# Designing a minibinder against a 4Fe-4S ferredoxin

The target is a 4Fe-4S ferredoxin from Eubacteriales, or possibly one domain of it.

Target sequence: MSKYYLYQDERKCIACRSCQVQCKVNKGLGVGPKLSQIVEVGQVNIAGIPKANYVYMSCFHCADPWCMAACPNKAIRKRPQDGIIYIDQDRCAGCKSCIMACPWSAPQWDARKNKTIKCDFCMDRIDEGKKPACVSACPTGSLEFVLTDQVPDTKRVRFAREILAGKVR

The starting binder, a helical design of 86 residues: SLEARVLAILAQNLLGRRNYFNIVHHNMEAMRKQMEEGNFPSWDLARLLMREEIREMLQERGVSEAKQEAQLETFAEMFDELRAQL

A model of the two together, with the target as the first chain:
């Protein structure tokens, strides 16, 4: 089954954090919760010059989401047409179970509303034919989005799997 | 051009340095893209969030509290000047 996937070419990432900031601007989120984060995952030398490697960590919109299974109010929903996972804010009781269930803690606490909030792949923008805010904000084209039935083998995905397997703290 | 500026930023990263001014420059360009797409993003929220990202970067680099505050004042001046040009 095809679903939306956020692709990152880490070689193009310059760690400017525009993706993180513009995600929150688009959602109207103040200081505190981050729906995405640029994470340093190593360092390489390129022509004798050290360069850090960065991955963009956000919700992976899982095919079988732990957060959805953990929600007692069934507030976490999956769109059948593209696999986007979102939280219906009207149904959310603020129990935080989804935050604890996610291996990457992608759902975040919004203390202003006493509810959890999570990346929804900017589905309102997608439905209008626009790019997710994070993709639109990337100055180098490091972030892209695709509708695919195969998860790309990228450093972003490998790092997420390392976290899931307990290999990274 | 935009491409030339991107290449210059990539060269800085290849030199193993982070420049918090890159956060300002690229986020200002992203705000312009939102406006070109017909959106009305909050400039006050963008300012607040950029300030926080810069502060976190300075903390990660071990910059002293006094120097953090001075650089955040420089950010505020630069943001306000750039915003006024739009």
């Amino acid at each position: 089954m095809s679903k939306y996937y956020l692709y990152q070419d880490e070689r193009k990432c310059i760690a400017c954090r525009s993706c993180q900031v513009q995600c929150k601007v688009n959602k109207g989120l103040g200081v505190g919760p981050k729906l995405s984060q640029i994470v340093e995952v190593g360092q390489v030398n390129i022509a004798g010059i050290p360069k850090a490697n960065y991955v963009y960590m956000s919700c992976f919109h899982c095919a079988d989401p732990w957060c959805m299974a953990a929600c007692p109010n069934k507030a976490i929903r999956k769109r059948p047409q593209d696999g986007i996972i979102y939280i219906d804010q009207d149904r959310c009781a603020g129990c935080k179970s989804c935050i604890m269930a996610c291996p990457w803690s992608a759902p975040q606490w919004d203390a202003r509303k006493n509810k959890t909030i999570k990346c929804d792949f900017c589905m309102d923008r997608i439905d209008e034919g626009k790019k997710p805010a994070c993709v639109s904000a990337c100055p180098t084209g490091s972030l892209e989005f695709v509708l695919t039935d195969q998860v790309p083998d990228t450093k972003r995905v490998r790092f997420a799997r390392e976290i899931l397997a307990g290999k990274v703290r | 051009s935009l491409e030339a500026r991107v290449l210059a930023i990539l060269a800085q990263n290849l030199l193993g340095r982070r420049n918090y001014f890159n956060i300002v420059h690229h986020n200002m360009e992203a705000m312009r893209k939102q406006m070109e797409e017909g959106n009305f993003p909050s400039w006050d929220l963008a300012r607040l969030l950029m300030r926080e990202e810069i502060r976190e970067m300075l903390q990660e680099r071990g910059v002293s509290e006094a120097k953090q505050e001075a650089q955040l004042e420089t950010f505020a001046e630069m943001f306000d000047e750039l915003r006024a040009q739009l």

The site centres on a target loop bearing Ile14, Cys16 and Arg17, and on the helical stretch from Ser18 to Val25. Val31, Lys34 and the segment from Ser136 to Pro139 extend it, mixing nonpolar patches with positive charges. The binder meets this surface mainly through helices 2 and 3.

All structures and binding effects described here are computed rather than measured. Each step makes swaps in the best design so far, called the reference, and is compared with it.

1. Consider L15E with A46D. Relative to the reference, predicted affinity is sharply lowered. Binder position 15 has no lasting contact before or after. On helix 3, Ala46 only grazes target Val25, whereas Asp46 rests against it and hydrogen-bonds to target Gln22. The binder also shifts. Stripping water from a carboxylate may cost more than the new bond returns, though either swap could be responsible.

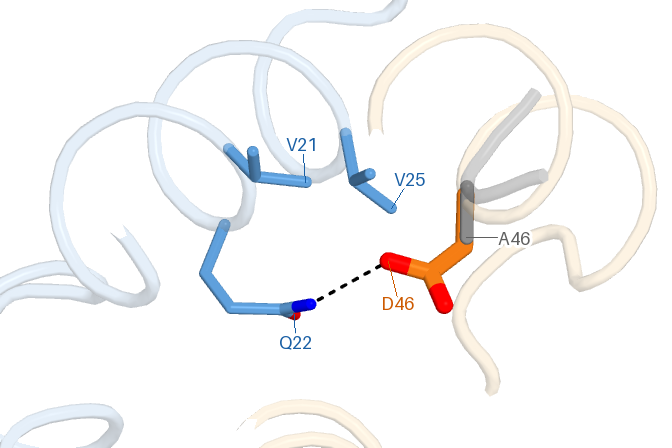
A46D, with the old side chain in gray, the new in orange, and target Val21, Gln22 and Val25 in blue. These views use one predicted model apiece and draw its polar contacts as dashes; the description keeps to bonds found in a majority of the models.

2. With L45H and M57E, predicted affinity is diminished versus the reference. Both sit on helix 3. Leu45 lies against target Val25 and Gly28; histidine keeps Gly28 but trades Val25 for a hydrogen bond to the target's Leu29 backbone. Glu57 replaces methionine's packing against target Arg17 with a salt bridge. The polar gains may not repay the lost nonpolar contact.

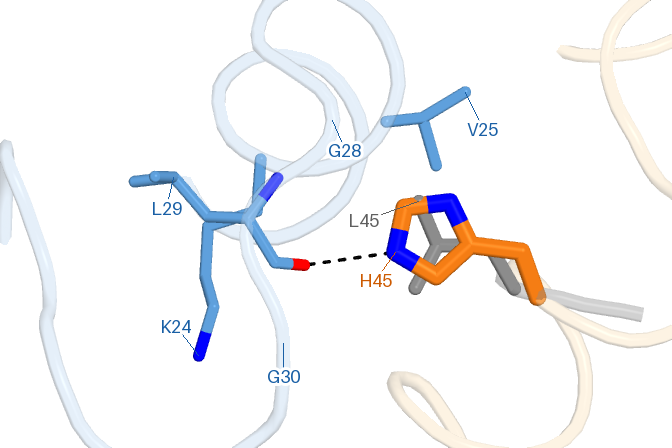
L45H beside target Val25, Gly28 and Leu29.

3. The E37Q, E53S variant is compared with the reference, and its computed binding is far worse. Glu53, on helix 3, pairs with target Arg17 and Lys34 and hydrogen-bonds to target Gln20; short, neutral serine keeps none of these bonds. On helix 2, Gln37 exchanges bonds with target Arg125 and Ser136 for one with target Lys130, and the binder moves. Losing the Glu53 network is a plausible cause.

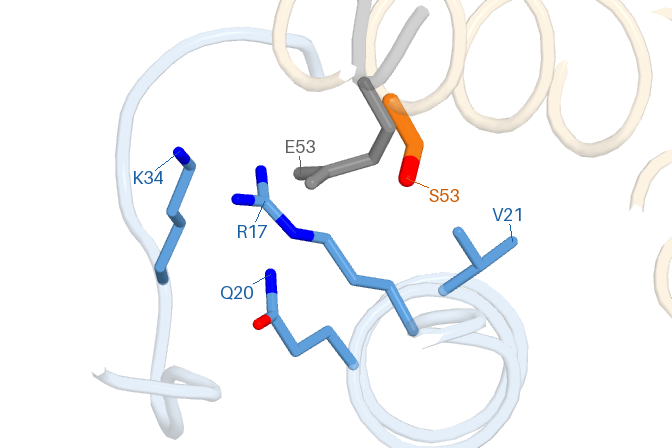
E53S with target Arg17, Gln20, Val21 and Lys34.

4. For binding to the target, A30L with S42W is predicted to be strongly detrimental. Ala30, on helix 2, fits against target Gln22 and Ala137, and leucine also reaches target Ser136. The binder shifts, however, and its His26 leaves target Ile14 and Cys16. Binder loop position 42 only skims target Val25 either way. The extra bulk may pry helix 2 out of place.

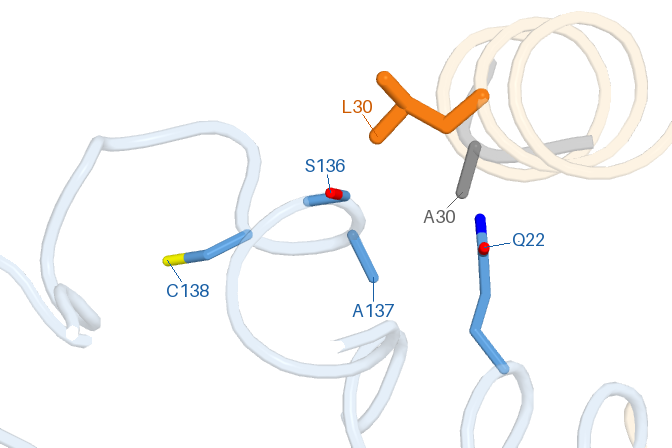
A30L among target Gln22, Ser136, Ala137 and Cys138.

5. L15P with E60L may, by prediction, render the binder less potent than the reference. Leu60, on helix 3, gives up glutamate's salt bridge to target Arg17. Binder position 15 still has no stable contact, but proline lacks a backbone amide hydrogen and could disturb helix 2. The starting design remains the reference.

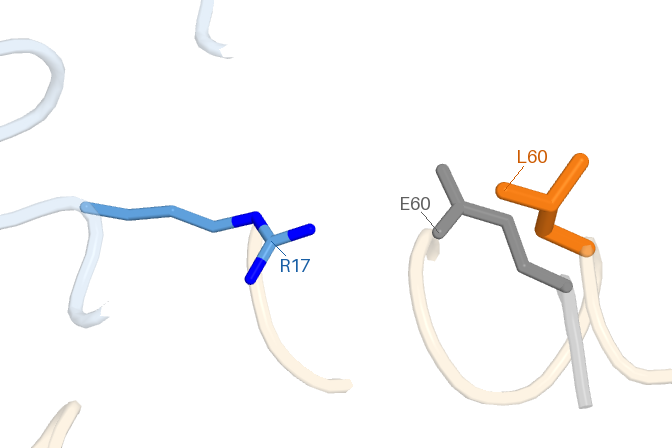
E60L and target Arg17.

6. It would seem that H26Y with L48E leaves predicted affinity higher, and this design becomes the reference. On helix 2, Tyr26 meets the same target residues as histidine (Ile14, Cys16 and Pro139), and its larger ring may cover them better. On helix 3, Glu48 loosens leucine's contact with target Val31. The binder resettles: its Leu15 reaches target Gln43 and Pro50, and its Arg18 hydrogen-bonds to that proline's backbone, while its Gln34 and Glu37 release target Arg125. Neither swap can be credited alone.

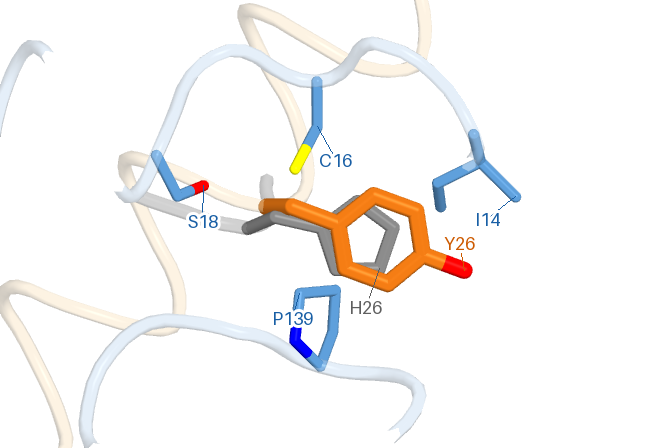
H26Y with target Ile14, Cys16, Ser18 and Pro139.

7. Consider N39G with Q71G. Modelled affinity is raised, and both swaps are carried into the new reference. Neither binder loop position 39 nor position 71 on helix 4 holds a target contact, before or after. Binder Gln34 gains a hydrogen bond to target Gln22, while other contacts lapse. The contacts do not explain the gain, though glycine's backbone freedom might help the helices settle.

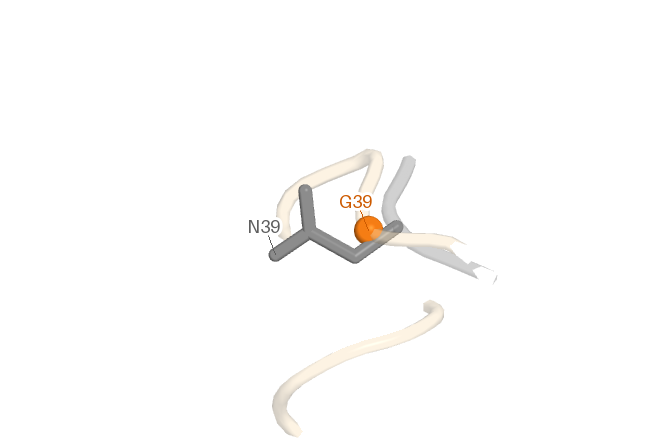
N39G, with no target residue near enough to draw.

8. With F21Y and N22P, predicted affinity is greatly diminished. On helix 2, neither ring at position 21 engages the target. Asn22 hydrogen-bonds to the backbone of target Ile14 and lies against target Cys16; proline loses the bond and most of that packing. Binder Leu15 and Arg18 also let go of target Pro50, as might happen if proline distorts the helix.

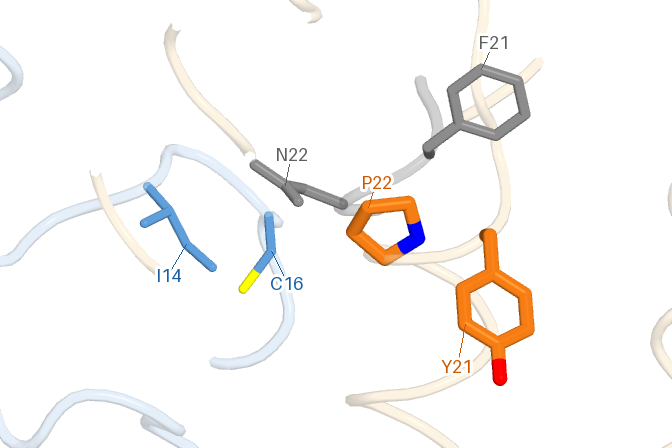
N22P and F21Y near target Ile14 and Cys16.

9. Set against the reference, the N22M, K33N variant is predicted to bind far worse. Met22 still touches target Cys16, but cannot replace asparagine's bond to the target's Ile14 backbone. Further along helix 2, the shorter Asn33 loses lysine's bond to the target's Ser136 backbone. Together with step 8, this suggests that hydrogen bonding matters at position 22, although neither step isolates it.

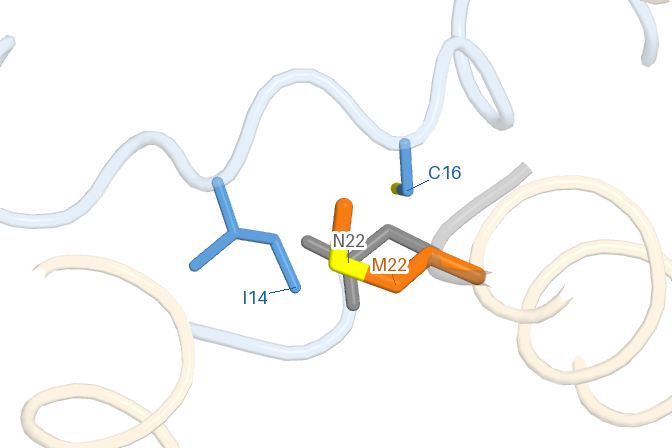
N22M beside target Ile14 and Cys16.

10. For binding, L45V with E52S is computed to be strongly detrimental. On helix 3, Val45 no longer reaches target Gly28, while Ser52 keeps glutamate's contact with target Val31. The binder moves, and its Leu14 and Leu15 leave target Pro50. Valine is shorter than leucine and less suited to helices, which may loosen this edge of the interface.

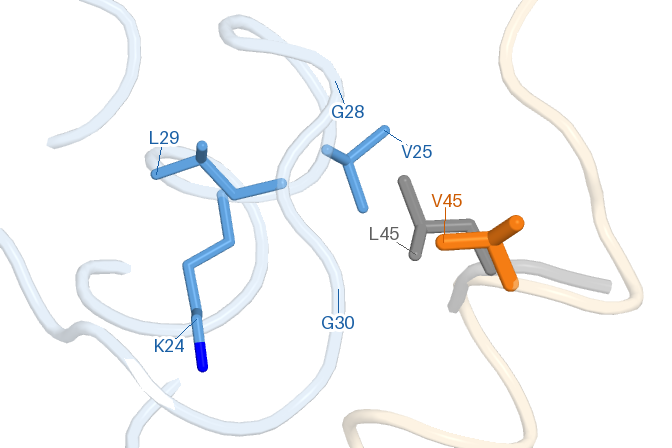
L45V with target Lys24, Val25 and Gly28.

11. N27H with P41Y is expected to render the binder much less potent. Asn27, on helix 2, hydrogen-bonds to target Gln22 and the Cys16 backbone while nestling against target Ser18 and Val21. Histidine keeps only Cys16 and Val21, perhaps because its ring fits the space poorly. In the binder loop, Pro41 grazes target Val25, whereas tyrosine meets target Asn26. The binder shifts, and its Leu15 and Arg18 lose target Pro50.

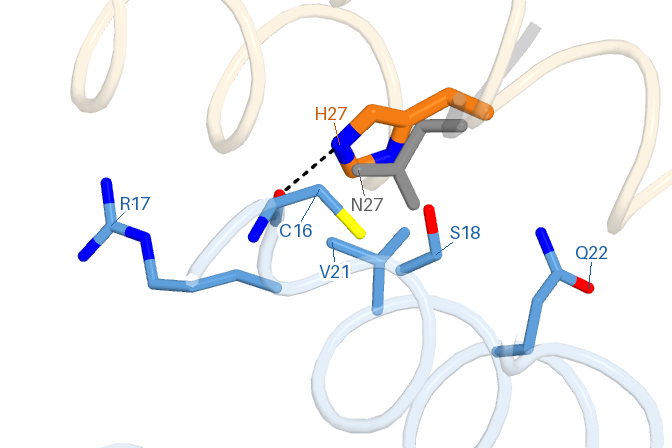
N27H among target Cys16, Ser18, Val21 and Gln22.

12. It would seem that L14S with M57E leaves predicted affinity about where it was, so the reference stays. On helix 2, Ser14 keeps little of leucine's contact with target Pro50. Binder Glu57 again turns packing into a salt bridge with target Arg17, but binder Glu60 loses its own, so one bridge may simply replace another. This hints that L45H was the costlier swap in step 2, although the reference has since changed.

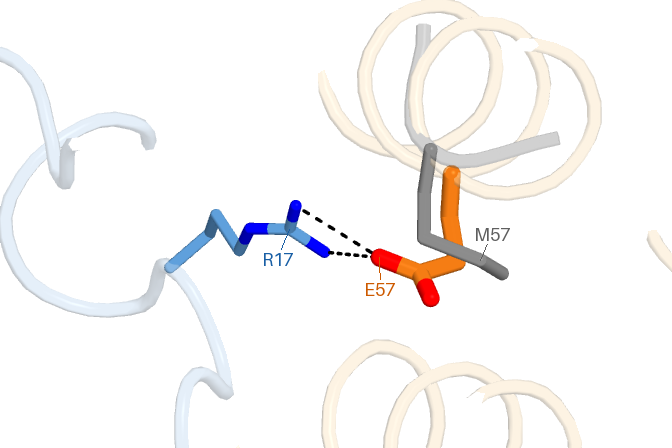
M57E and target Arg17.

13. Consider I23Y with S42V. Predicted affinity is sharply lowered. In the reference, Ile23 on helix 2 sits against target Cys16 and Arg17, and binder loop residue Ser42 just brushes target Val25. The variant cannot be placed reliably, so its contacts are unknown. Tyrosine may be too large for the space isoleucine fills.

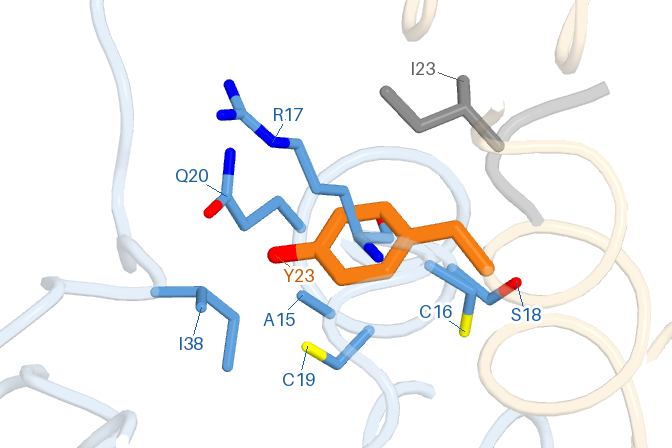
I23Y, laid onto the reference's pose, with target Cys16, Arg17, Ser18 and their neighbours.

14. With L49W and E53T, computed affinity is greatly diminished. On helix 3 of the reference, Leu49 lies against target Lys24 and Val31, and Glu53 links target Arg17, Gln20 and Lys34. No dependable arrangement emerges for the variant. Tryptophan could crowd the surface, and threonine, like serine in step 3, lacks glutamate's charge and reach.

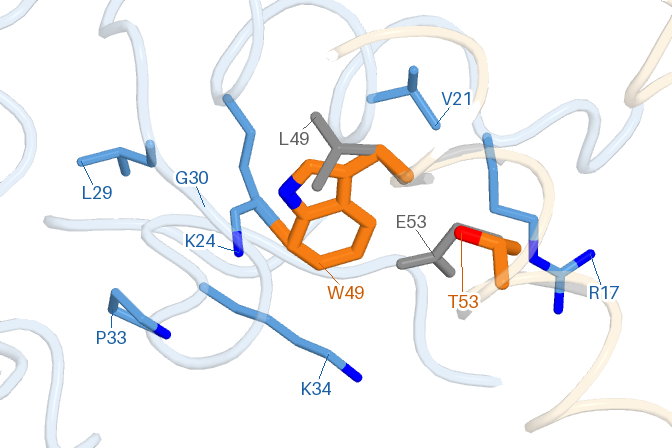
L49W and E53T with target Arg17, Val21, Lys24 and Lys34.

15. The E37A, L49A variant is compared with the reference, and its modelled binding is worse. Binder position 37 has no stable contact with either side chain. Ala49 touches target Val21 but gives up leucine's hold on target Lys24 and Val31, probably leaving that surface underfilled. Binder Lys33 also loses its bond to target Ser136.

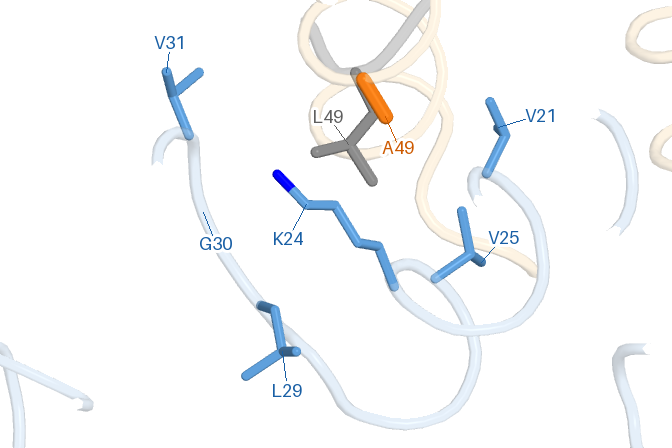
L49A near target Val21, Lys24 and Val31.

The best design comes from step 7. It carries H26Y, N39G, L48E and Q71G, and is predicted to bind far better than the start, with a confidently modelled interface.

Final sequence: SLEARVLAILAQNLLGRRNYFNIVHYNMEAMRKQMEEGGFPSWDLARELMREEIREMLQERGVSEAKQEAGLETFAEMFDELRAQL

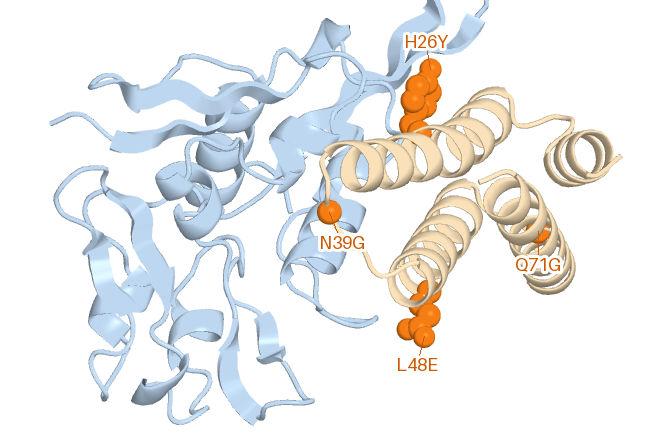
The final complex, with the target pale blue, the binder pale orange and side chains changed from the start as orange spheres.

What does this target want from a binder? Because the swaps come in pairs, single-position preferences are inferences. On helix 2, the predictions favor a close fit around target Cys16: Ile23 and Tyr26 for packing, Asn22 and Asn27 for hydrogen bonds to the target backbone, and a small Ala30. Arg18 and Lys33 add bonds to the target backbone on either flank.

On helix 3, they favor acidic side chains facing target Arg17 and Lys34, with Glu53 reaching both and Glu56 and Glu60 in support. Leucines at binder positions 45 and 49 suit the surface around target Lys24, Gly28 and Val31. Away from the interface, they favor the pair of glycines at binder positions 39 and 71.

The predictions argue against extra bulk at binder positions 23, 27, 30 and 49, shorter side chains at 45, 49 and 53, and proline in helix 2. Nor is an added bond enough: the salt bridge from binder Glu37 to target Arg125 returns in steps 8 to 11, all predicted to bind far worse. Judge each new contact alongside what the rest of the interface gives up.